The starting design was an 82-residue, three-helix minibinder against YbfQ, an inactive transposase from Escherichia coli. All structures and binding effects described here were computed, not measured.

Target sequence: MELKKLMEHISITPDYRQAWKVVHKLSDILLLTICAVISGAEGWEDIEDFGETHLDFLKQYGDFENGIPVHDTIARVVSQGKIT

Starting design: QHHINMRNLLLDIAKEIKKENGGEMRKLNKKAIKLYKKEKKGKGKKKKLYKELTKKFNKKLEKKLKKFLVLFEKKVEEMEKQ

Predicted starting complex, target first:
Amino acid sequence: MELKKLMEHISITPDYRQAWKVVHKLSDILLLTICAVISGAEGWEDIEDFGETHLDFLKQYGDFENGIPVHDTIARVVSQGKIT
Amino acid sequence: QHHINMRNLLLDIAKEIKKENGGEMRKLNKKAIKLYKKEKKGKGKKKKLYKELTKKFNKKLEKKLKKFLVLFEKKVEEMEKQ
């Protein structure tokens, strides 16, 4: 499937966070963010709203058993960690 | 370094597709969010409307993701020539 190929490309992006603190993989956060931005999201709150609303879609391609990431986590991915 | 460029590339392509959409996906997504939030507050009726709208939305999103993949593959090929 085309989305599985996309996830393969995303998953080579290294995750800089400590593994024991991480609920969501970087590839899953990027999937959420890409889909949300394509859908018109302009900020972190928009991306969170997207993830909650379309959780069933996201679960088809990523691990969202624990819901969606909090907006601070999304902001770090998008801004390359500038929220420190 | 390649990995940092990949993240930026992915986000840039998503923004390009967002600009091409002319607001259609944004309008549908806002309707879906509104129905989702009413489902959490209301009773059964919103569930059917939410499911119908998200089914339509998901089909449109999948088409945009196919375009995303085409653009991504083209960009990767351009990078490999250097």
């Amino acid at each position: 499937m085309e989305l599985k190929k996309l996830m393969e490309h995303i998953s080579i992006t290294p995750d800089y966070r400590q593994a024991w603190k991480v609920v969501h993989k970087l590839s899953d956060i990027l999937l959420l963010t890409i889909c949300a931005v394509i859908s018109g999201a302009e900020g972190w709150e928009d991306i969170e709203d997207f993830g909650e609303t379309h959780l069933d879609f996201l679960k088809q391609y990523g691990d969202f058993e624990n819901g969606i990431p909090v907006h601070d986590t999304i902001a770090r991915v998008v801004s390359q960690g500038k929220i420190t | 370094q390649h990995h940092i460029n990949m993240r930026n590339l992915l986000l840039d392509i998503a923004k390009e597709i967002k600009k091409e959409n002319g607001g259609e996906m944004r309008k549908l997504n806002k309707k879906a969010i509104k129905l989702y939030k009413k489902e959490k507050k209301g009773k059964g009726k919103k569930k059917k409307l939410y499911k119908e709208l998200t089914k339509k939305f998901n089909k449109k999103l999948e088409k945009k993701l196919k375009k995303f993949l085409v653009l991504f593959e083209k960009k990767v090929e351009e990078m490999e020539k250097q």

Binder helix 1 lay across the target's hydrophobic I34, V37 and I38. Helix 2 met a more polar stretch, forming salt bridges with target E42 and D49, while helix 3 set leucines and phenylalanines against target L3, L6, C35, F50 and F57. This design served as the first lead.

Round 1 made the replacement R26K in helix 2, where the arginine rested on target G40 and paired with target E42. The thing to know about R26K is that it left predicted binding about the same, so the current lead stayed. Lysine kept both contacts, suggesting that either positive side chain could serve beside this glutamate.

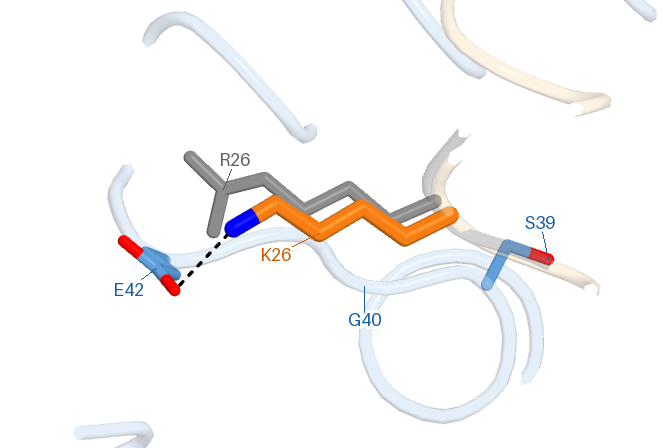
R26K beside target S39, G40 and E42, with the old side chain gray, the new one orange and target residues blue. In every panel, a dashed line is a polar contact in that particular model; only those that persist from model to model count as bonds in the text.

Round 2 combined M6Y+K15E in helix 1. The methionine had grazed target I12 and T13, and the lysine had just reached target V37. For this variant, we'd expect slightly stronger binding, and it became the current lead. Tyrosine settled against target I12 and glutamate against target V37. Closer packing may have helped, though neither replacement was tested alone.

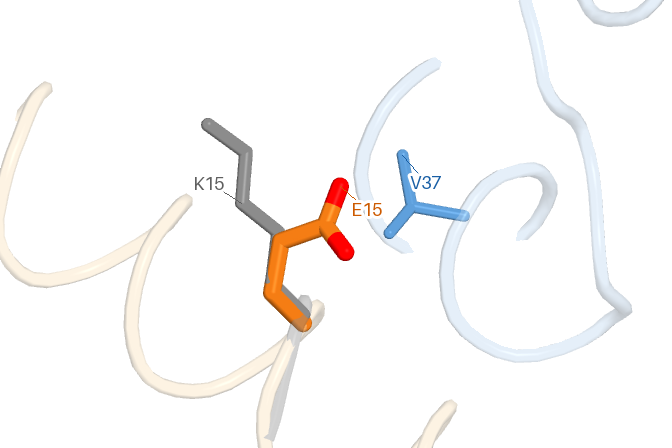
K15E beside target V37.

Round 3 introduced I17V+A32V. The isoleucine in helix 1 had leaned on target I38, while the alanine in helix 2 skimmed target T53 and H54. The way I see it, the pair was a loss for predicted binding, and it was dropped. The valines touched target I38 and H54, respectively, but binder K18, N21 and Y50 lost hydrogen bonds to the target backbone. A small shift in seating could explain that cost.

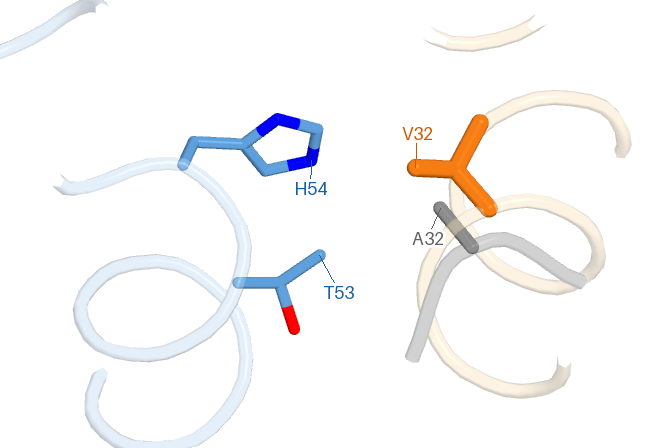
A32V beside target T53 and H54.

Round 4 brought N58I+L69R to helix 3, where the asparagine touched target F57 and the leucine touched target K5 and H9. When the pair was tried, modelled binding held steady, and the current lead remained. Isoleucine still met target F57, but arginine found no stable partner. New hydrogen bonds from binder R7 and N8 may have offset the lost packing.

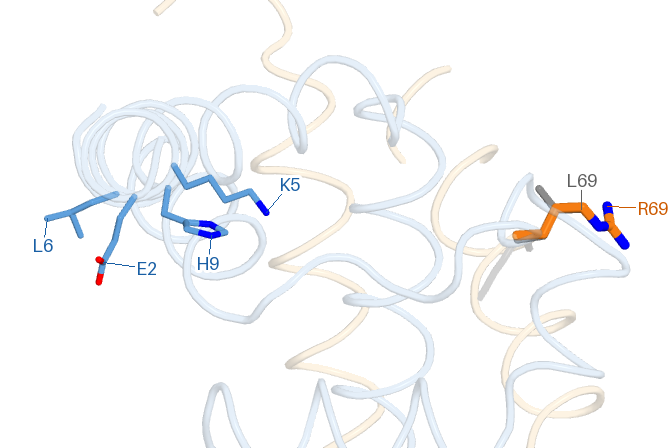
L69R with target E2, K5, L6 and H9.

Round 5 tested A32I, enlarging the alanine at the edge of target T53 and H54. The affinity prediction came back flat, and the replacement was not kept. Isoleucine pressed against target H54, while binder M25 and N29 lost their packing on target S39, apparently trading one contact for others.

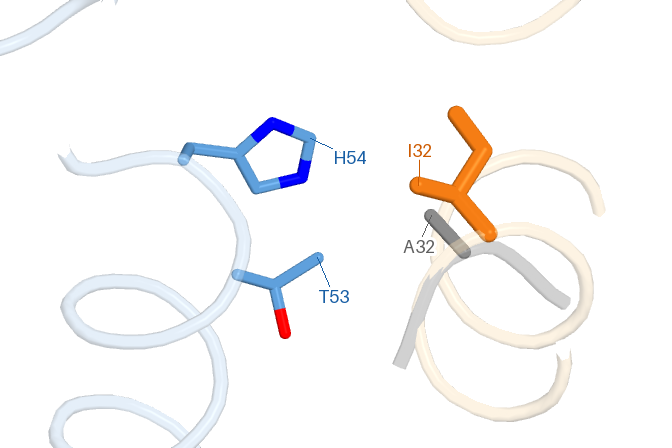
A32I beside target T53 and H54.

Round 6 made Y36H in helix 2, whose tyrosine lay against target E52 and T53. Under Y36H, computed affinity did not appreciably move, so the current lead stood. Histidine preserved both contacts and hydrogen-bonded to the backbone of target E52. Such a bond may gain little when it replaces bonds to water.

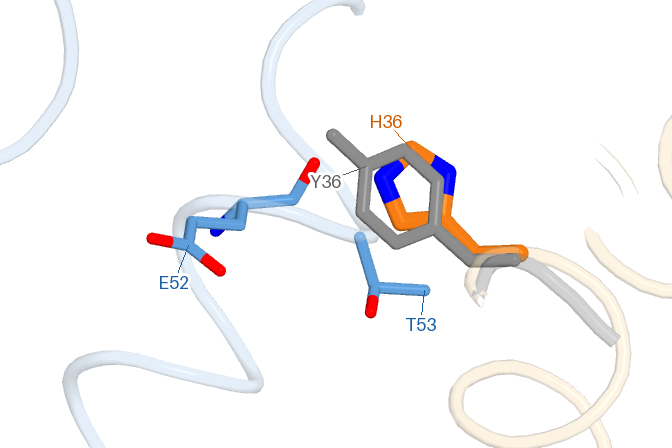
Y36H beside target E52 and T53.

Round 7 paired K18R+F68H. The lysine in helix 1 had touched target V37 and G40 and bonded to the backbone of target A41; the phenylalanine in helix 3 covered target L6, I34 and I38. The point to take away is that predicted binding was essentially unchanged, and neither was retained. Arginine reproduced the lysine's contacts, while histidine kept only target I34. Added packing near the binder's N-terminus perhaps compensated.

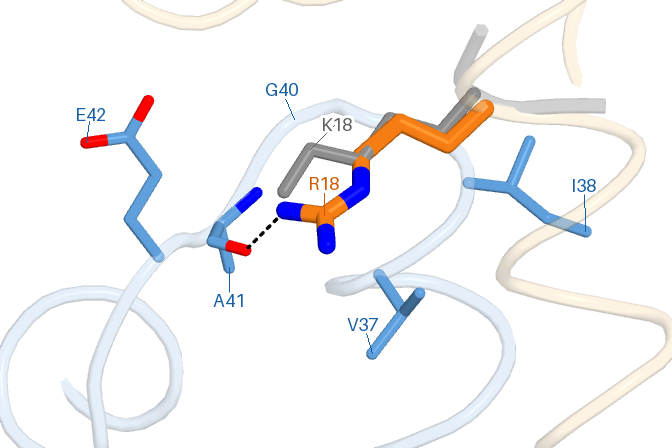
K18R with target V37, I38, G40, A41 and E42.

Round 8 tried Y6W+L61H. The tyrosine had rested on target I12, and the leucine in helix 3 sat among target C35, I38 and F57. For this variant, we'd expect weaker binding than the current lead's, and it was set aside. Tryptophan only brushed target T13. Histidine hydrogen-bonded to target S39 and the backbone of target C35, but left target I38. Either the lost packing at binder position 6 or a polar ring in a greasy site could have been responsible.

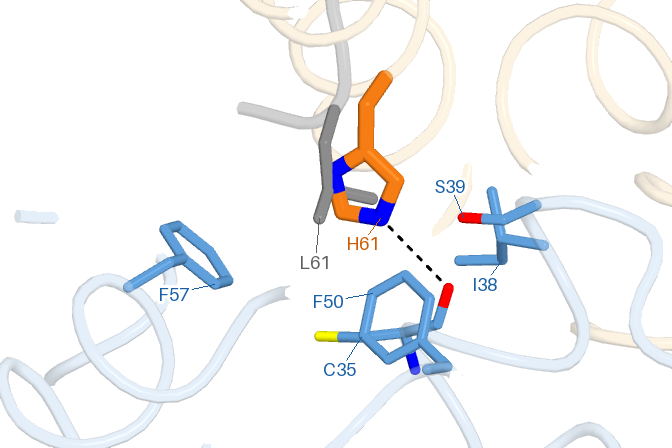
L61H among target C35, I38, S39, F50 and F57.

Round 9 made N8A, shortening a helix 1 asparagine that touched target K82. As I read it, this was a non-event for predicted binding, and the current lead stayed. Alanine had no lasting contact, but binder L11 picked up target T33 and G81, possibly making up the difference.

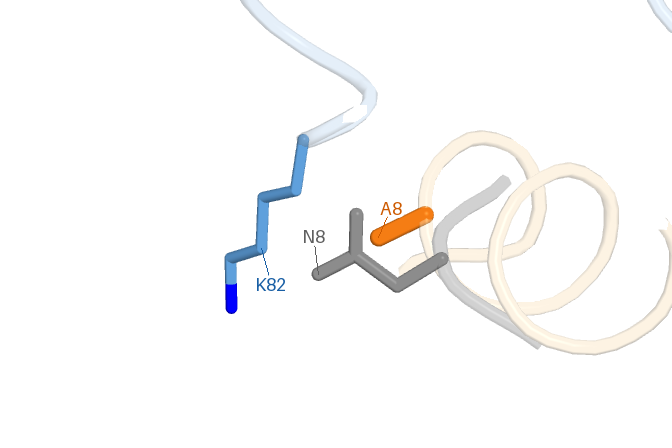
N8A near target K82.

Round 10 combined R26K+L69S. In the current lead, the arginine touched target G40 and shared a backbone hydrogen bond with target S39, while the leucine met target K5 and H9. With both tried, binding held level in the model, and neither was carried forward. Lysine formed a salt bridge with target E42, and serine made only glancing contacts. Together with round 4, this suggested that binder L69 contributed little in this arrangement.

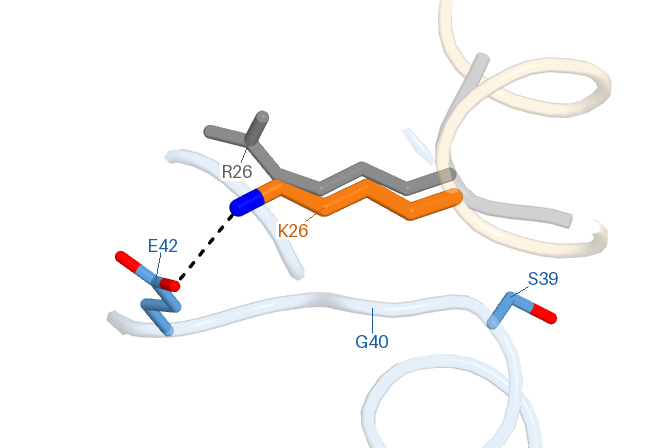
R26K beside target S39, G40 and E42.

Round 11 introduced L11V+L65F. The first leucine, in helix 1, had lightly touched target T33 and V78; the second, in helix 3, nestled among target L3, L6, C35 and F57. The affinity prediction came back lower, and the pair was discarded. Valine reached target I83, while phenylalanine gained target I34 and I38 but lost target F57. The larger ring may have disturbed neighbouring packing, although its effect could not be separated from the valine's.

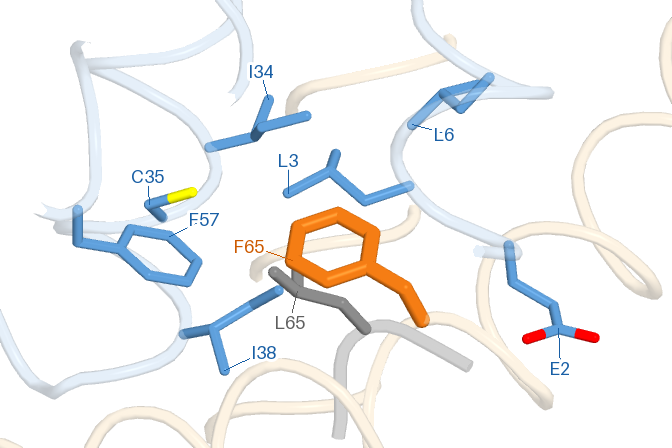
L65F among target L3, L6, I34, C35, I38 and F57.

Round 12 made Y6M+F57L, restoring methionine where tyrosine had touched target I12 and shrinking a helix 3 phenylalanine that lay against target S39, F50 and H54. Under this pair, predicted affinity moved upward, and the variant became the current lead. Methionine kept the contact with target I12. Leucine had no steady partner, but binder N58 and L61 now met target H54, and binder N58 bonded to the backbone of target T53. Removing the ring may have let helix 3 settle differently, though neither replacement was isolated.

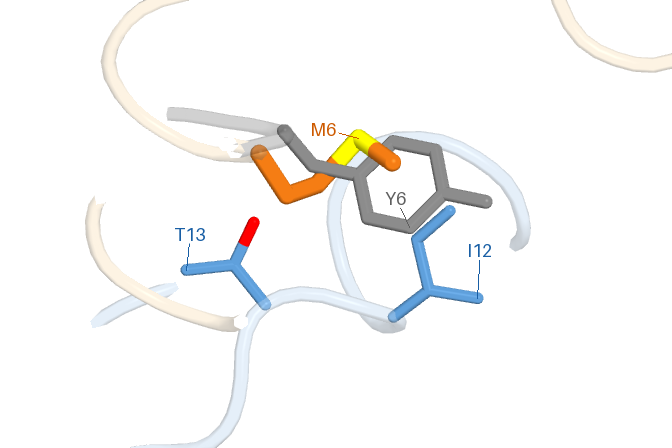
Y6M beside target I12 and T13.

Round 13 tested R7M in helix 1, where arginine touched target L30 and V78 and bonded to the latter's backbone. The thing to know here is that the predicted interaction strengthened slightly, making this the current lead. Methionine kept both packing partners and added target L26, G81 and K82, while binder N5 gained hydrogen bonds to the nearby target backbone. A flexible, uncharged side chain probably suited this largely hydrophobic patch better.

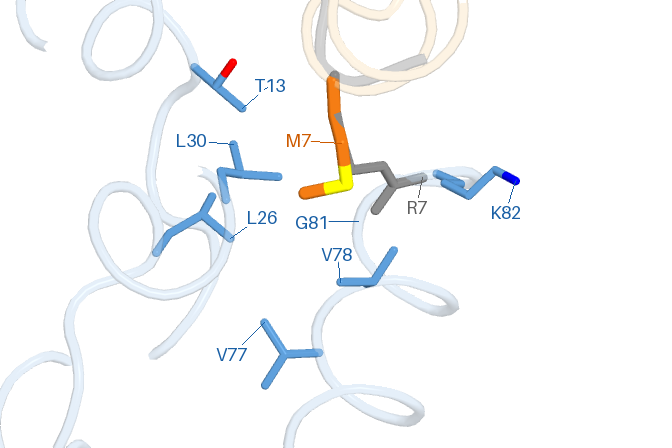
R7M among target L26, L30, V78, G81 and K82.

Round 14 combined Y36H+V70K. The tyrosine had lain against target E52 and T53, and the valine in helix 3 had grazed target L3. For this variant, we'd expect binding on par with the current lead's, and it was not adopted. Histidine again bonded to the backbone of target E52, and lysine leaned on target L3. These contacts did not explain why nothing was gained.

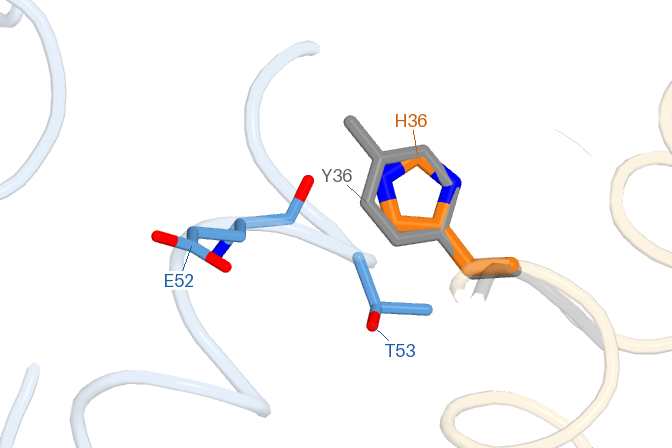
Y36H beside target E52 and T53.

The best design overall carried R7M+K15E+F57L. It was predicted to bind far better than the start, with a confidently modelled interface.

Final design: QHHINMMNLLLDIAEEIKKENGGEMRKLNKKAIKLYKKEKKGKGKKKKLYKELTKKLNKKLEKKLKKFLVLFEKKVEEMEKQ

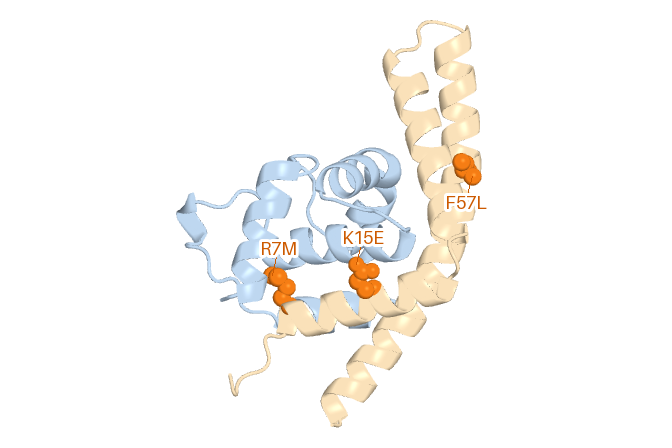
The final complex, with the target pale blue, the binder pale orange and side chains that differ from the start as orange spheres.

For this target, the predictions favored hydrophobic packing bordered by polar contacts. Methionine at binder position 7 suited target L26, L30 and V78. Nonpolar side chains at binder positions 14, 17, 65, 69 and 72 covered the surface around target L6, I34, I38 and F57. Along the border, binder positions 26 and 37 offered positive charges to target E42 and D49, while binder N5, K18, N21 and N58 hydrogen-bonded to the target backbone.

On the weaker evidence of paired replacements, the predictions also favored glutamate at binder position 15 and leucine at 57. They argued against I17V+A32V, Y6W+L61H and L11V+L65F, which suggests avoiding smaller, more polar or bulkier side chains at binder positions 17, 61 and 65, respectively.